# Nanobody substitutions against a Cystobacterineae serine/threonine protein kinase

Target, a serine/threonine protein kinase from Cystobacterineae (possibly a single domain): MLPMNATRLPSLVLISCLGFGCTASGVSIRPDGGPGPQPCSEKALEAMKILQLRPGDSSSAEIDANQSHQQGITVNDGPVESYLTEDLGPLSPVTRLYGQIWTGGPNVVIRYYEARPPDGETIPICAVARLGRGGLLKKPGPRPGSAVLEFSRTGIYIVDSFR

Starting nanobody, numbered sequentially along the chain: QVQLQESGGGLEQPGGSLRLSCATSGVILNKYIVGWYRQAPGKQRELVATFVFGDKTIYADFVEGRFTISRDNAKNTVYLQMNGLRPEDTAVYYCHALQFYGSGADSDSYWGQGTQVTVSS

In silico complex, binder last:
């Protein structure tokens, strides 16, 4: 059923900041500069159910292929392409993970929305980068909207929403 | 145009076996998530077993090693070998094909008409 609204706009809703501040992605920004809560898409929840990817399932990834196996890497706000180094359920190593980086909070936040297995089509997912229970610890980057991470690798965790 | 046709259902005794077949057309088995679901009366449809990327397979926990999914790419057919049948396996079994596209934003989903499996008590 088509969404009903007075302007007959396309189903795609323009997401604007409703409180603290927004990014171009439409995700609200917390007072500490990190991204606010965001639901997983229905297609991601469907795909993860079929693949038996449950919240808390974990693996590891290289954050940026051009900065692999390094002691320090620079990351920037915006799109990121990472790759798995271990299995994550049926997703094998070198599966590409596509996501978004936020550097403005106390830690770097990376949210992943899509996975592309080496022998399959791109599928929707919901996962986060994390080292231990914290986010990715950072040092100031060379410019606004950037950060330096000590490690090129991160843990990857399946989630059912971005908190 | 995708078509899925199940066969091989029937009546069995507890402990018995059945082999279900899903003849496919318009499906590239390596690119589609293709497998088996079941639906008992009054229950939600549930995954039984499916192929995912390449040769990877997923089984529901209730299968407990009793069922095996396989395929014959030359015949474009996916099979479900069902051993150790129990009365609670009684259901309509459906073949399902799913493909994500558009960077995962979209999907196509196709169902067969189903084949009845009945396990007597």
């Amino acid at each position: 059923m088509l969404p009903m609204n007075a302007t007959r706009l396309p189903s795609l809703v323009l997401i604007s900041c409703l409180g603290f501040g927004c990014t171009a992605s439409g995700v609200s920004i917390r007072p500490d500069g990190g991204p606010g809560p965001q639901p997983c898409s229905e297609k991601a929840l469907e795909a993860m159910k079929i693949l038996q990817l449950r919240p808390g399932d974990s693996s590891s990834a290289e954050i940026d292929a051009n900065q692999s196996h390094q002691q320090g890497i620079t990351v920037n706000d915006g799109p990121v392409e990472s790759y798995l180094t271990e299995d994550l359920g049926p997703l094998s190593p070198v599966t590409r993970l596509y996501g978004q980086i936020w550097t403005g909070g106390p830690n770097v936040v990376i949210r992943y929305y899509e996975a592309r297995p080496p022998d399959g089509e791109t599928i929707p997912i919901c996962a986060v980068a994390r080292l231990g229970r914290g986010g990715l610890l950072k040092k100031p980057g060379p410019r606004p909207g950037s950060a330096v991470l000590e490690f090129s690798r991160t843990g990857i965790y399946i989630v059912d929403s971005f908190r | 145009q995708v078509q899925l046709q199940e066969s091989g259902g029937g009546l069995e005794q507890p402990g018995g076996s059945l082999r279900l077949s899903c003849a496919t057309s318009g499906v590239i088995l390596n690119k589609y998530i293709v497998g088996w679901y079941r639906q008992a009366p009054g229950k939600q449809r549930e995954l039984v077993a499916t192929f995912v990327f390449g040769d990877k397979t997923i089984y529901a926990d209730f299968v407990e090693g009793r069922f095996t999914i396989s395929r014959d790419n030359a015949k474009n057919t996916v099979y479900l070998q069902m051993n150790g049948l129990r009365p609670e396996d009684t259901a309509v079994y459906y073949c399902h094909a799913l493909q994500f596209y558009g960077s995962g934003a979209d999907s196509d989903s196709y169902w067969g008409q189903g084949t009845q499996v009945t396990v007597s008590s």

All structures and binding outcomes described here are computed predictions, not measurements.

## 1. Phe53Leu, Gly104Ile, Ser107Lys

The first candidate makes Phe53Leu in CDR2 and Gly104Ile and Ser107Lys in CDR3. In the parent, Phe53 rests on the target's Leu51, Pro90, Leu91, Pro117 and Ile123, Gly104 grazes the surface around target Pro124, and Ser107 hydrogen-bonds to target Lys43.

Predicted affinity falls sharply, and no reliable binding geometry emerges. Leucine may underfill the hydrophobic patch and lysine may repel target Lys43, but the effects cannot be separated.

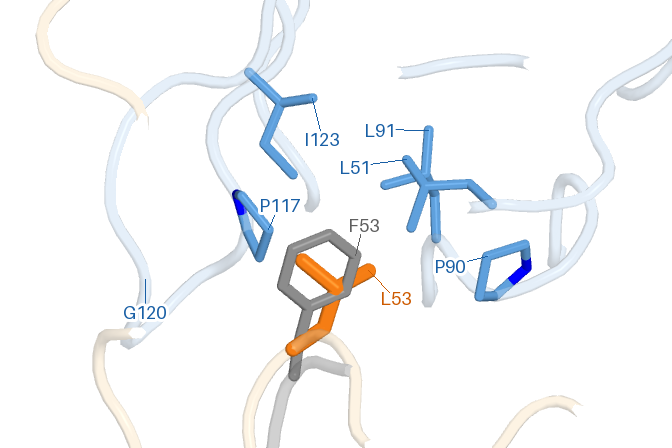
Phe53Leu near target Leu51, Pro90 and Ile123, with the old side chain gray, the new one orange and target residues blue. Each close-up shows one of several predicted models, with close polar atoms joined by dashes; only those that persist from model to model count as bonds in the text.

## 2. Tyr59Phe, Gly104Leu, Ser107Thr

Tyr59Phe alters a CDR2 residue whose backbone hydrogen-bonds to target Gln52. Gly104Leu and Ser107Thr alter the CDR3 residues beside target Lys43.

The candidate is expected to be a much weaker binder, and its placement is uncertain. Two substitutions are conservative, so suspicion falls on leucine, which may crowd a loop that needs glycine's flexibility.

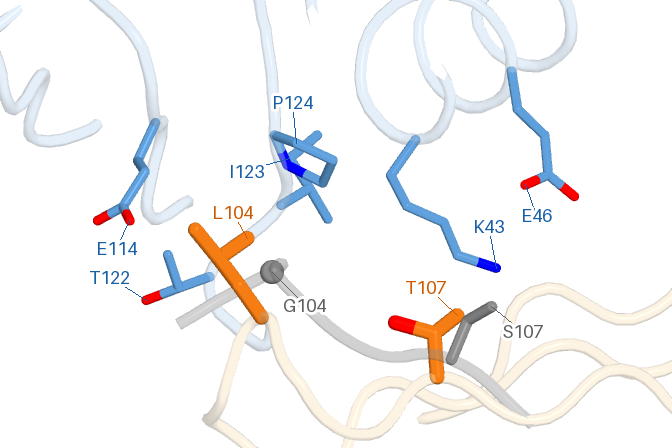
Gly104Leu and Ser107Thr, overlaid on the parent's pose near target Lys43 and Pro124.

## 3. Val52Glu

Val52Glu puts a charge in place of a CDR2 side chain that lies against target Leu51.

The modelled interaction gets weaker. The nanobody adopts a different pose, in which Glu52 touches target Phe151 and hydrogen-bonds to the backbone of Ser152 and Arg153. A carboxylate is probably a poor partner for leucine at the original site.

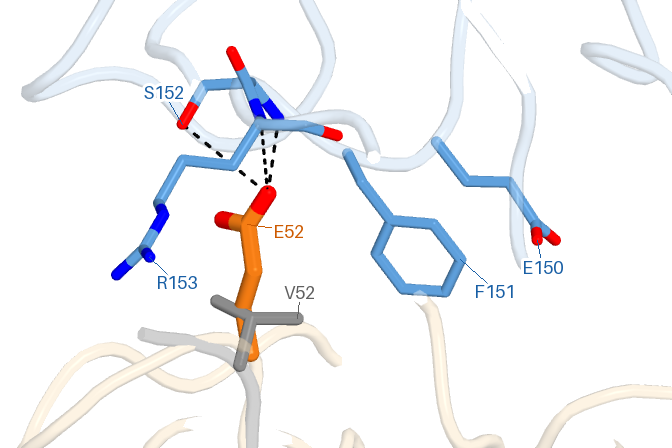
Val52Glu near target Phe151, Ser152 and Arg153, with the parent overlaid on the new pose.

## 4. Lys31His, Lys56Ile, Gln99His

This candidate combines Lys31His in CDR1, Lys56Ile in CDR2 and Gln99His in CDR3. Lys31 brushes target Glu121, Lys56 brushes target Pro90, and Gln99 has no stable partner.

The combination is computed to be strongly unfavorable, with no well-defined complex. The sparse original contacts do not explain this, although losing positive charge beside an acidic surface may contribute.

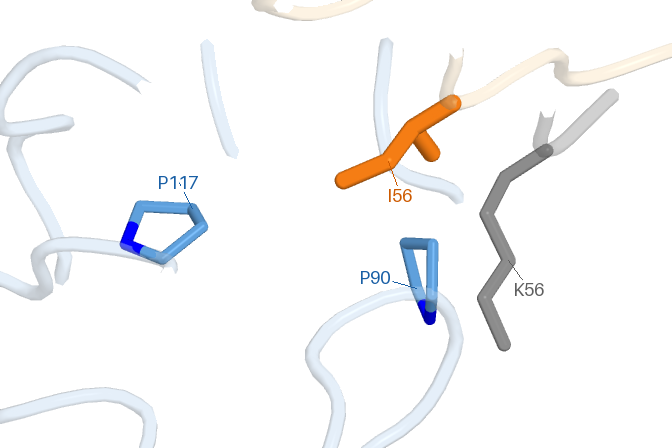
Lys56Ile near target Pro90 and Pro117.

## 5. Gln99Arg

Gln99Arg changes only the CDR3 glutamine that makes no lasting contact with the target.

Predicted affinity rises. Arg99 forms a salt bridge with target Glu121, probably because its long, charged side chain reaches a carboxylate that glutamine leaves unused. This candidate becomes the parent.

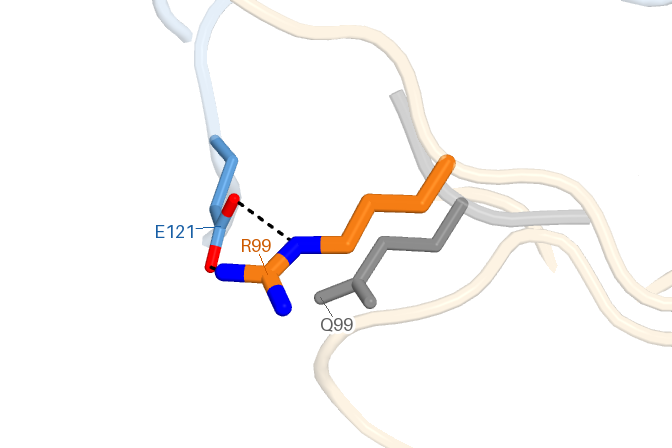
Gln99Arg beside target Glu121.

## 6. Lys56Arg, Arg99Lys, Ser109Asp

Lys56Arg changes a residue now resting on target Pro90, Arg99Lys changes the partner of target Glu121, and Ser109Asp changes a CDR3 residue with no steady contact.

The modelled interaction gets much weaker, and the nanobody cannot be placed with confidence. Lysine may bridge to Glu121 less well than arginine, or the added aspartate may offset useful positive charge.

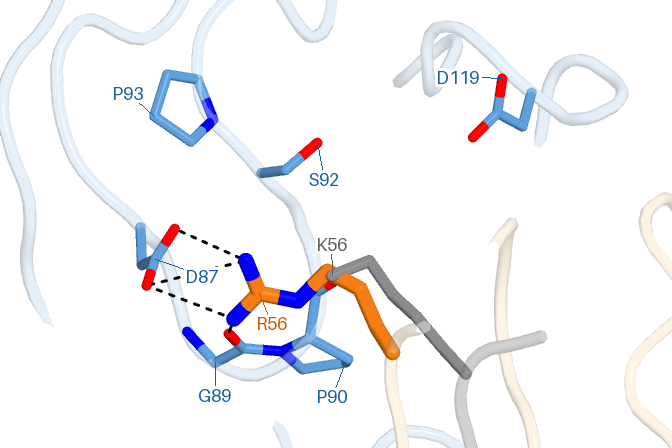
Lys56Arg near target Asp87, Pro90 and Ser92.

## 7. Lys31Arg, Phe53Arg, Phe100Ala

The substitutions are Lys31Arg, Phe53Arg and Phe100Ala. Lys31 skims target Glu121, Phe53 covers the target's leucine and proline patch and reaches Asp119, and Phe100 in CDR3 lies against target Lys43, Ala47 and Pro124.

A large fall in affinity is predicted, and the binding mode is unresolved. Removing both aromatic rings probably sacrifices much of the interface's packing.

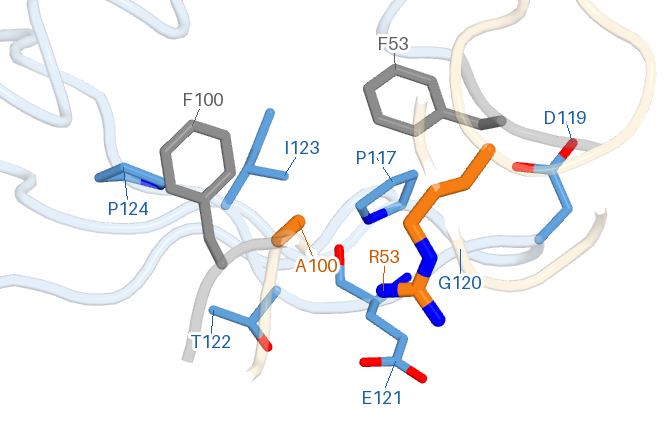
Phe53Arg and Phe100Ala, overlaid on the parent's pose near target Pro117, Asp119 and Pro124.

## 8. Phe53Tyr

Phe53Tyr adds a hydroxyl to the ring that contacts target Leu51, Pro90, Leu91, Pro117, Asp119 and Ile123.

This candidate is expected to be a weaker binder. Tyr53 keeps only the contact with target Pro117, suggesting that the longer side chain no longer seats in the available space.

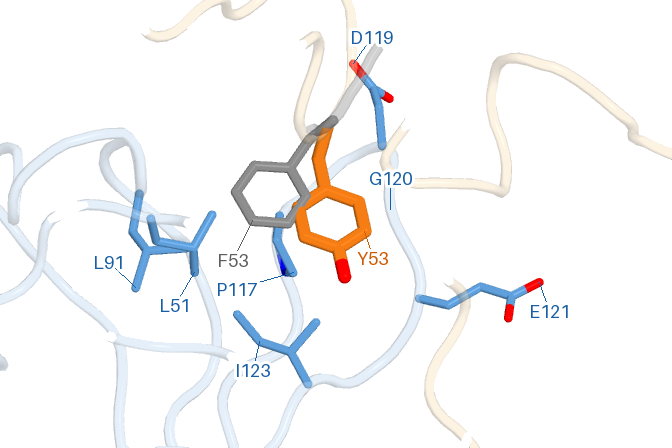
Phe53Tyr near target Leu51, Leu91, Pro117 and Ile123.

## 9. Val52Trp, Phe53Val, Gly102Lys

Val52Trp enlarges the residue on target Leu51, Phe53Val shrinks its neighbor on the hydrophobic patch, and Gly102Lys changes a CDR3 residue with no regular partner.

Together they are computed to be highly unfavorable, leaving no dependable pose. Tryptophan may be too bulky and valine too short, though neither is tested alone.

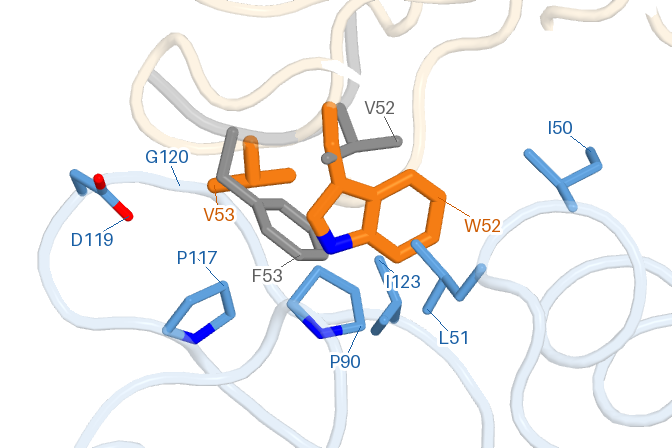
Phe53Val and Val52Trp, overlaid on the parent's pose near target Leu51, Pro90 and Pro117.

## 10. Lys56Arg, Arg99His, Phe100Leu

Lys56Arg is combined with Arg99His and Phe100Leu. The original residues contact target Pro90, Glu121 and the Lys43/Ala47/Pro124 surface, respectively.

Predicted affinity falls steeply, and no convincing complex forms. Histidine, short and mostly neutral, is unlikely to preserve the Glu121 salt bridge. As in candidate 6, the loss of Arg99 obscures any effect of Lys56Arg.

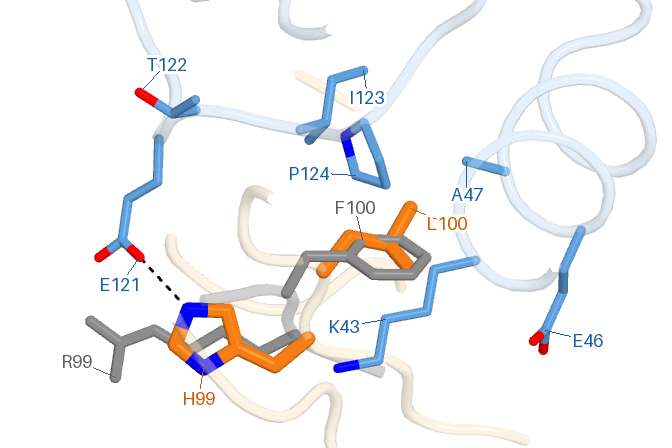
Phe100Leu and Arg99His near target Ala47, Glu121 and Pro124.

## 11. Ile58Thr

Ile58Thr introduces a smaller, polar side chain where CDR2 meets target Leu51, Gln52 and Pro90.

The modelled interaction gets weaker. Thr58 retains those contacts and hydrogen-bonds to the backbone of target Ile50, while binder Leu47 gains target Ile50 and Gln52, and binder Val52 gains Pro90. However, the backbone hydrogen bond from binder Tyr59 to target Gln52 disappears. That loss and the reduced hydrophobic bulk may outweigh the gains.

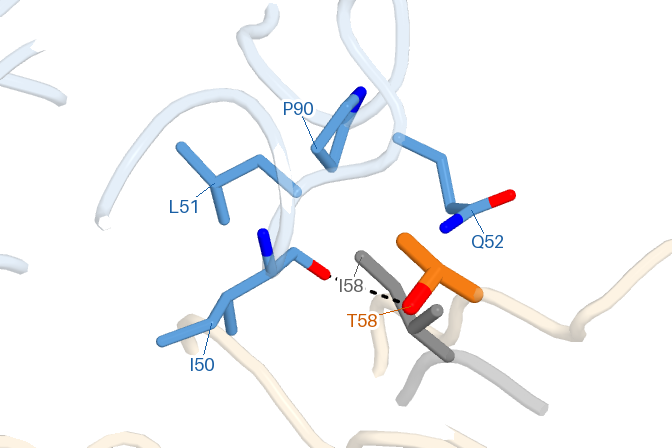
Ile58Thr near target Ile50, Leu51, Gln52 and Pro90.

## 12. Asn30Lys

Asn30Lys adds a positive charge at a CDR1 position that does not engage the target.

Predicted affinity is essentially unchanged, and the parent is kept. Lys30 also finds no partner, suggesting that added charge does little without an acidic group in reach.

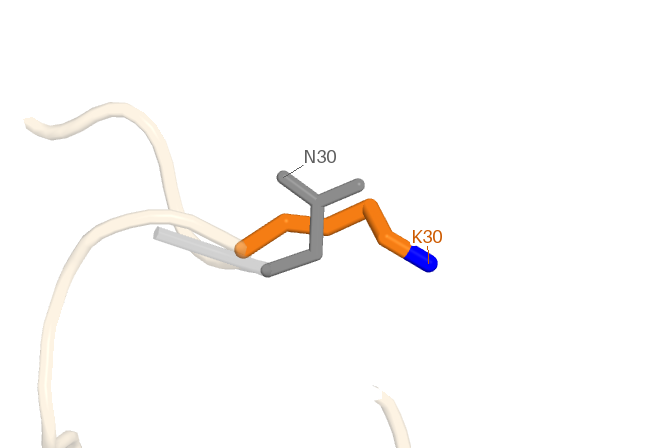
Asn30Lys, with no target residue close enough to be drawn.

## 13. Phe53His, Phe100Tyr, Ser103Arg

Phe53His and Phe100Tyr alter the rings on the target's Pro90/Pro117 patch and Ala47/Pro124 surface. Ser103Arg replaces a CDR3 residue in marginal contact with target Glu114.

The candidate is expected to be a stronger binder and becomes the parent. His53 hydrogen-bonds to target Ser92, Asp119 and the Pro90 backbone, and lies against Pro117 and Pro118. Tyr100 keeps its packing, adds target Ile123, and hydrogen-bonds to Glu46 and the Ala47 backbone. Arg103 forms a salt bridge with target Glu114.

All three may contribute. Unlike tyrosine at position 53, the compact histidine appears to supply polar groups while still fitting the site.

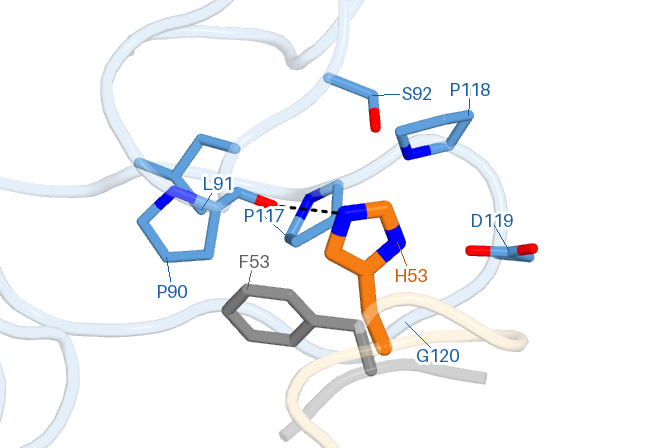
Phe53His near target Pro90, Ser92, Pro117 and Asp119.

## 14. Val52Thr, Gly54Ala, Gly104Ser

Val52Thr changes a residue now contacting target Leu51 and Pro90. Gly54Ala and Gly104Ser replace glycines that graze target Asp119 and Lys43/Pro124, respectively.

These small changes are computed to be very unfavorable. Thr52 keeps only target Leu51, Ala54 presses on target Asp119, and Ser104 has no stable contact. Binder Arg103 gains a backbone hydrogen bond to target Glu114, but His53 loses its bond to target Asp119 and Tyr100 loses target Ile123. The alanine methyl may disturb the histidine's bond, and replacing either glycine could strain its loop.

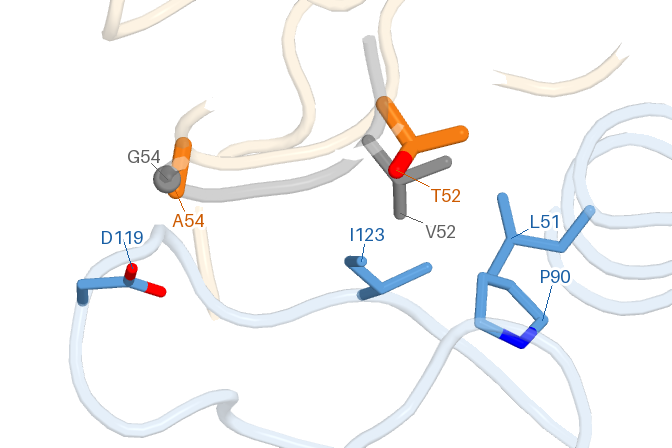
Val52Thr and Gly54Ala near target Leu51, Pro90 and Asp119.

## 15. Lys56Arg, Ile58Thr, Arg103Asn

This candidate carries Lys56Arg, Ile58Thr and Arg103Asn. In the parent, Lys56 lightly touches target Asp87, Pro90 and Ser92, Ile58 rests on target Leu51, Gln52 and Pro90, and Arg103 pairs with target Glu114.

Predicted affinity rises, and all three substitutions pass to the new parent. Arg56 forms a salt bridge with target Asp87, hydrogen-bonds to the backbone of Gly89 and Pro90, and lies along Pro90 and Ser92. Thr58 keeps target Leu51 and Gln52, binder Leu47 gains target Ile50 and Gln52, and His53 adds a bond to the target's Ser92 backbone. Asn103 gives up the salt bridge, and Tyr100 loses target Lys43 and Glu46.

Arginine's branched set of hydrogen-bond donors is the likeliest source of the gain, since Ile58Thr alone is predicted to be unfavorable in an earlier parent. No candidate isolates it, however.

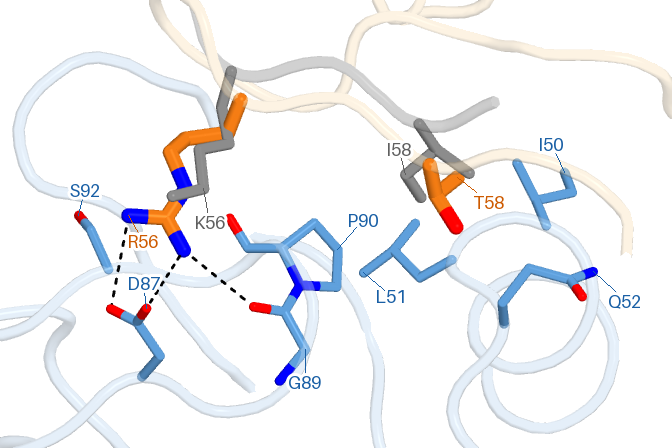
Lys56Arg and Ile58Thr near target Leu51, Gln52, Asp87 and Pro90.

## 16. Val52Tyr, Arg56His, Gly104His

Val52Tyr changes the contact with target Leu51 and Pro90, Arg56His changes the partner of target Asp87, and Gly104His changes the glycine skimming target Lys43, Thr122 and Pro124.

The modelled interaction gets far weaker, and the pose changes. Tyr52 now meets target Phe151, Ser152 and Arg153, His56 hydrogen-bonds to target His69, and His104 contacts target Gly132 and Tyr157. Added bulk and the lost arginine contacts probably make the original site untenable.

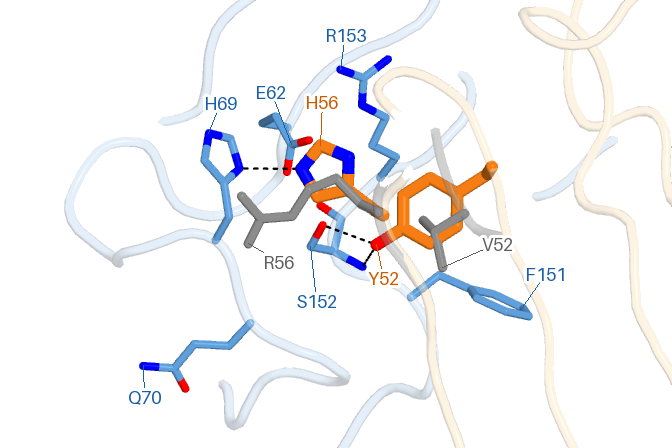
Arg56His and Val52Tyr near target His69, Phe151 and Arg153, with the parent overlaid on the new pose.

## Final design and target preferences

Candidate 15 is the best design overall. It carries Phe53His, Lys56Arg, Ile58Thr, Gln99Arg, Phe100Tyr and Ser103Asn, has a confidently modelled interface, and is predicted to bind far more strongly than the starting nanobody.

Final sequence: QVQLQESGGGLEQPGGSLRLSCATSGVILNKYIVGWYRQAPGKQRELVATFVHGDRTTYADFVEGRFTISRDNAKNTVYLQMNGLRPEDTAVYYCHALRYYGNGADSDSYWGQGTQVTVSS

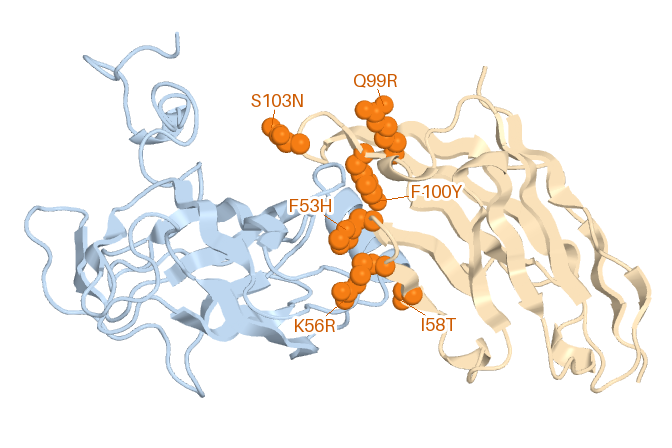
The final complex, with the target pale blue, the binder pale orange and side chains that differ from the start as orange spheres.

The predictions favor a packed center bordered by well-placed charges. In CDR2, they favor a small hydrophobic residue at 52 against target Leu51 and Pro90, and a compact ring at 53, with histidine able to bond to target Asp119 and the nearby backbone. In CDR3, an aromatic residue at 100 covers target Ala47, Ile123 and Pro124. Arginines at 56 and 99 pair with target Asp87 and Glu121, with the clearest evidence for position 99.

At the edges, binder Leu47 and Thr58 pack around target Gln52, binder Asp61 pairs with target Arg54, and binder Ser107 hydrogen-bonds to target Lys43. The salt bridge from position 103 appears dispensable.

The predictions disfavor glutamate at 52, tyrosine at 53 and threonine at 58 as a lone change. Bulky residues at 52, nonaromatic residues at 53 or 100, and replacements for Arg99, Gly54 or Gly104 also appear best avoided, although that evidence comes only from combined substitutions.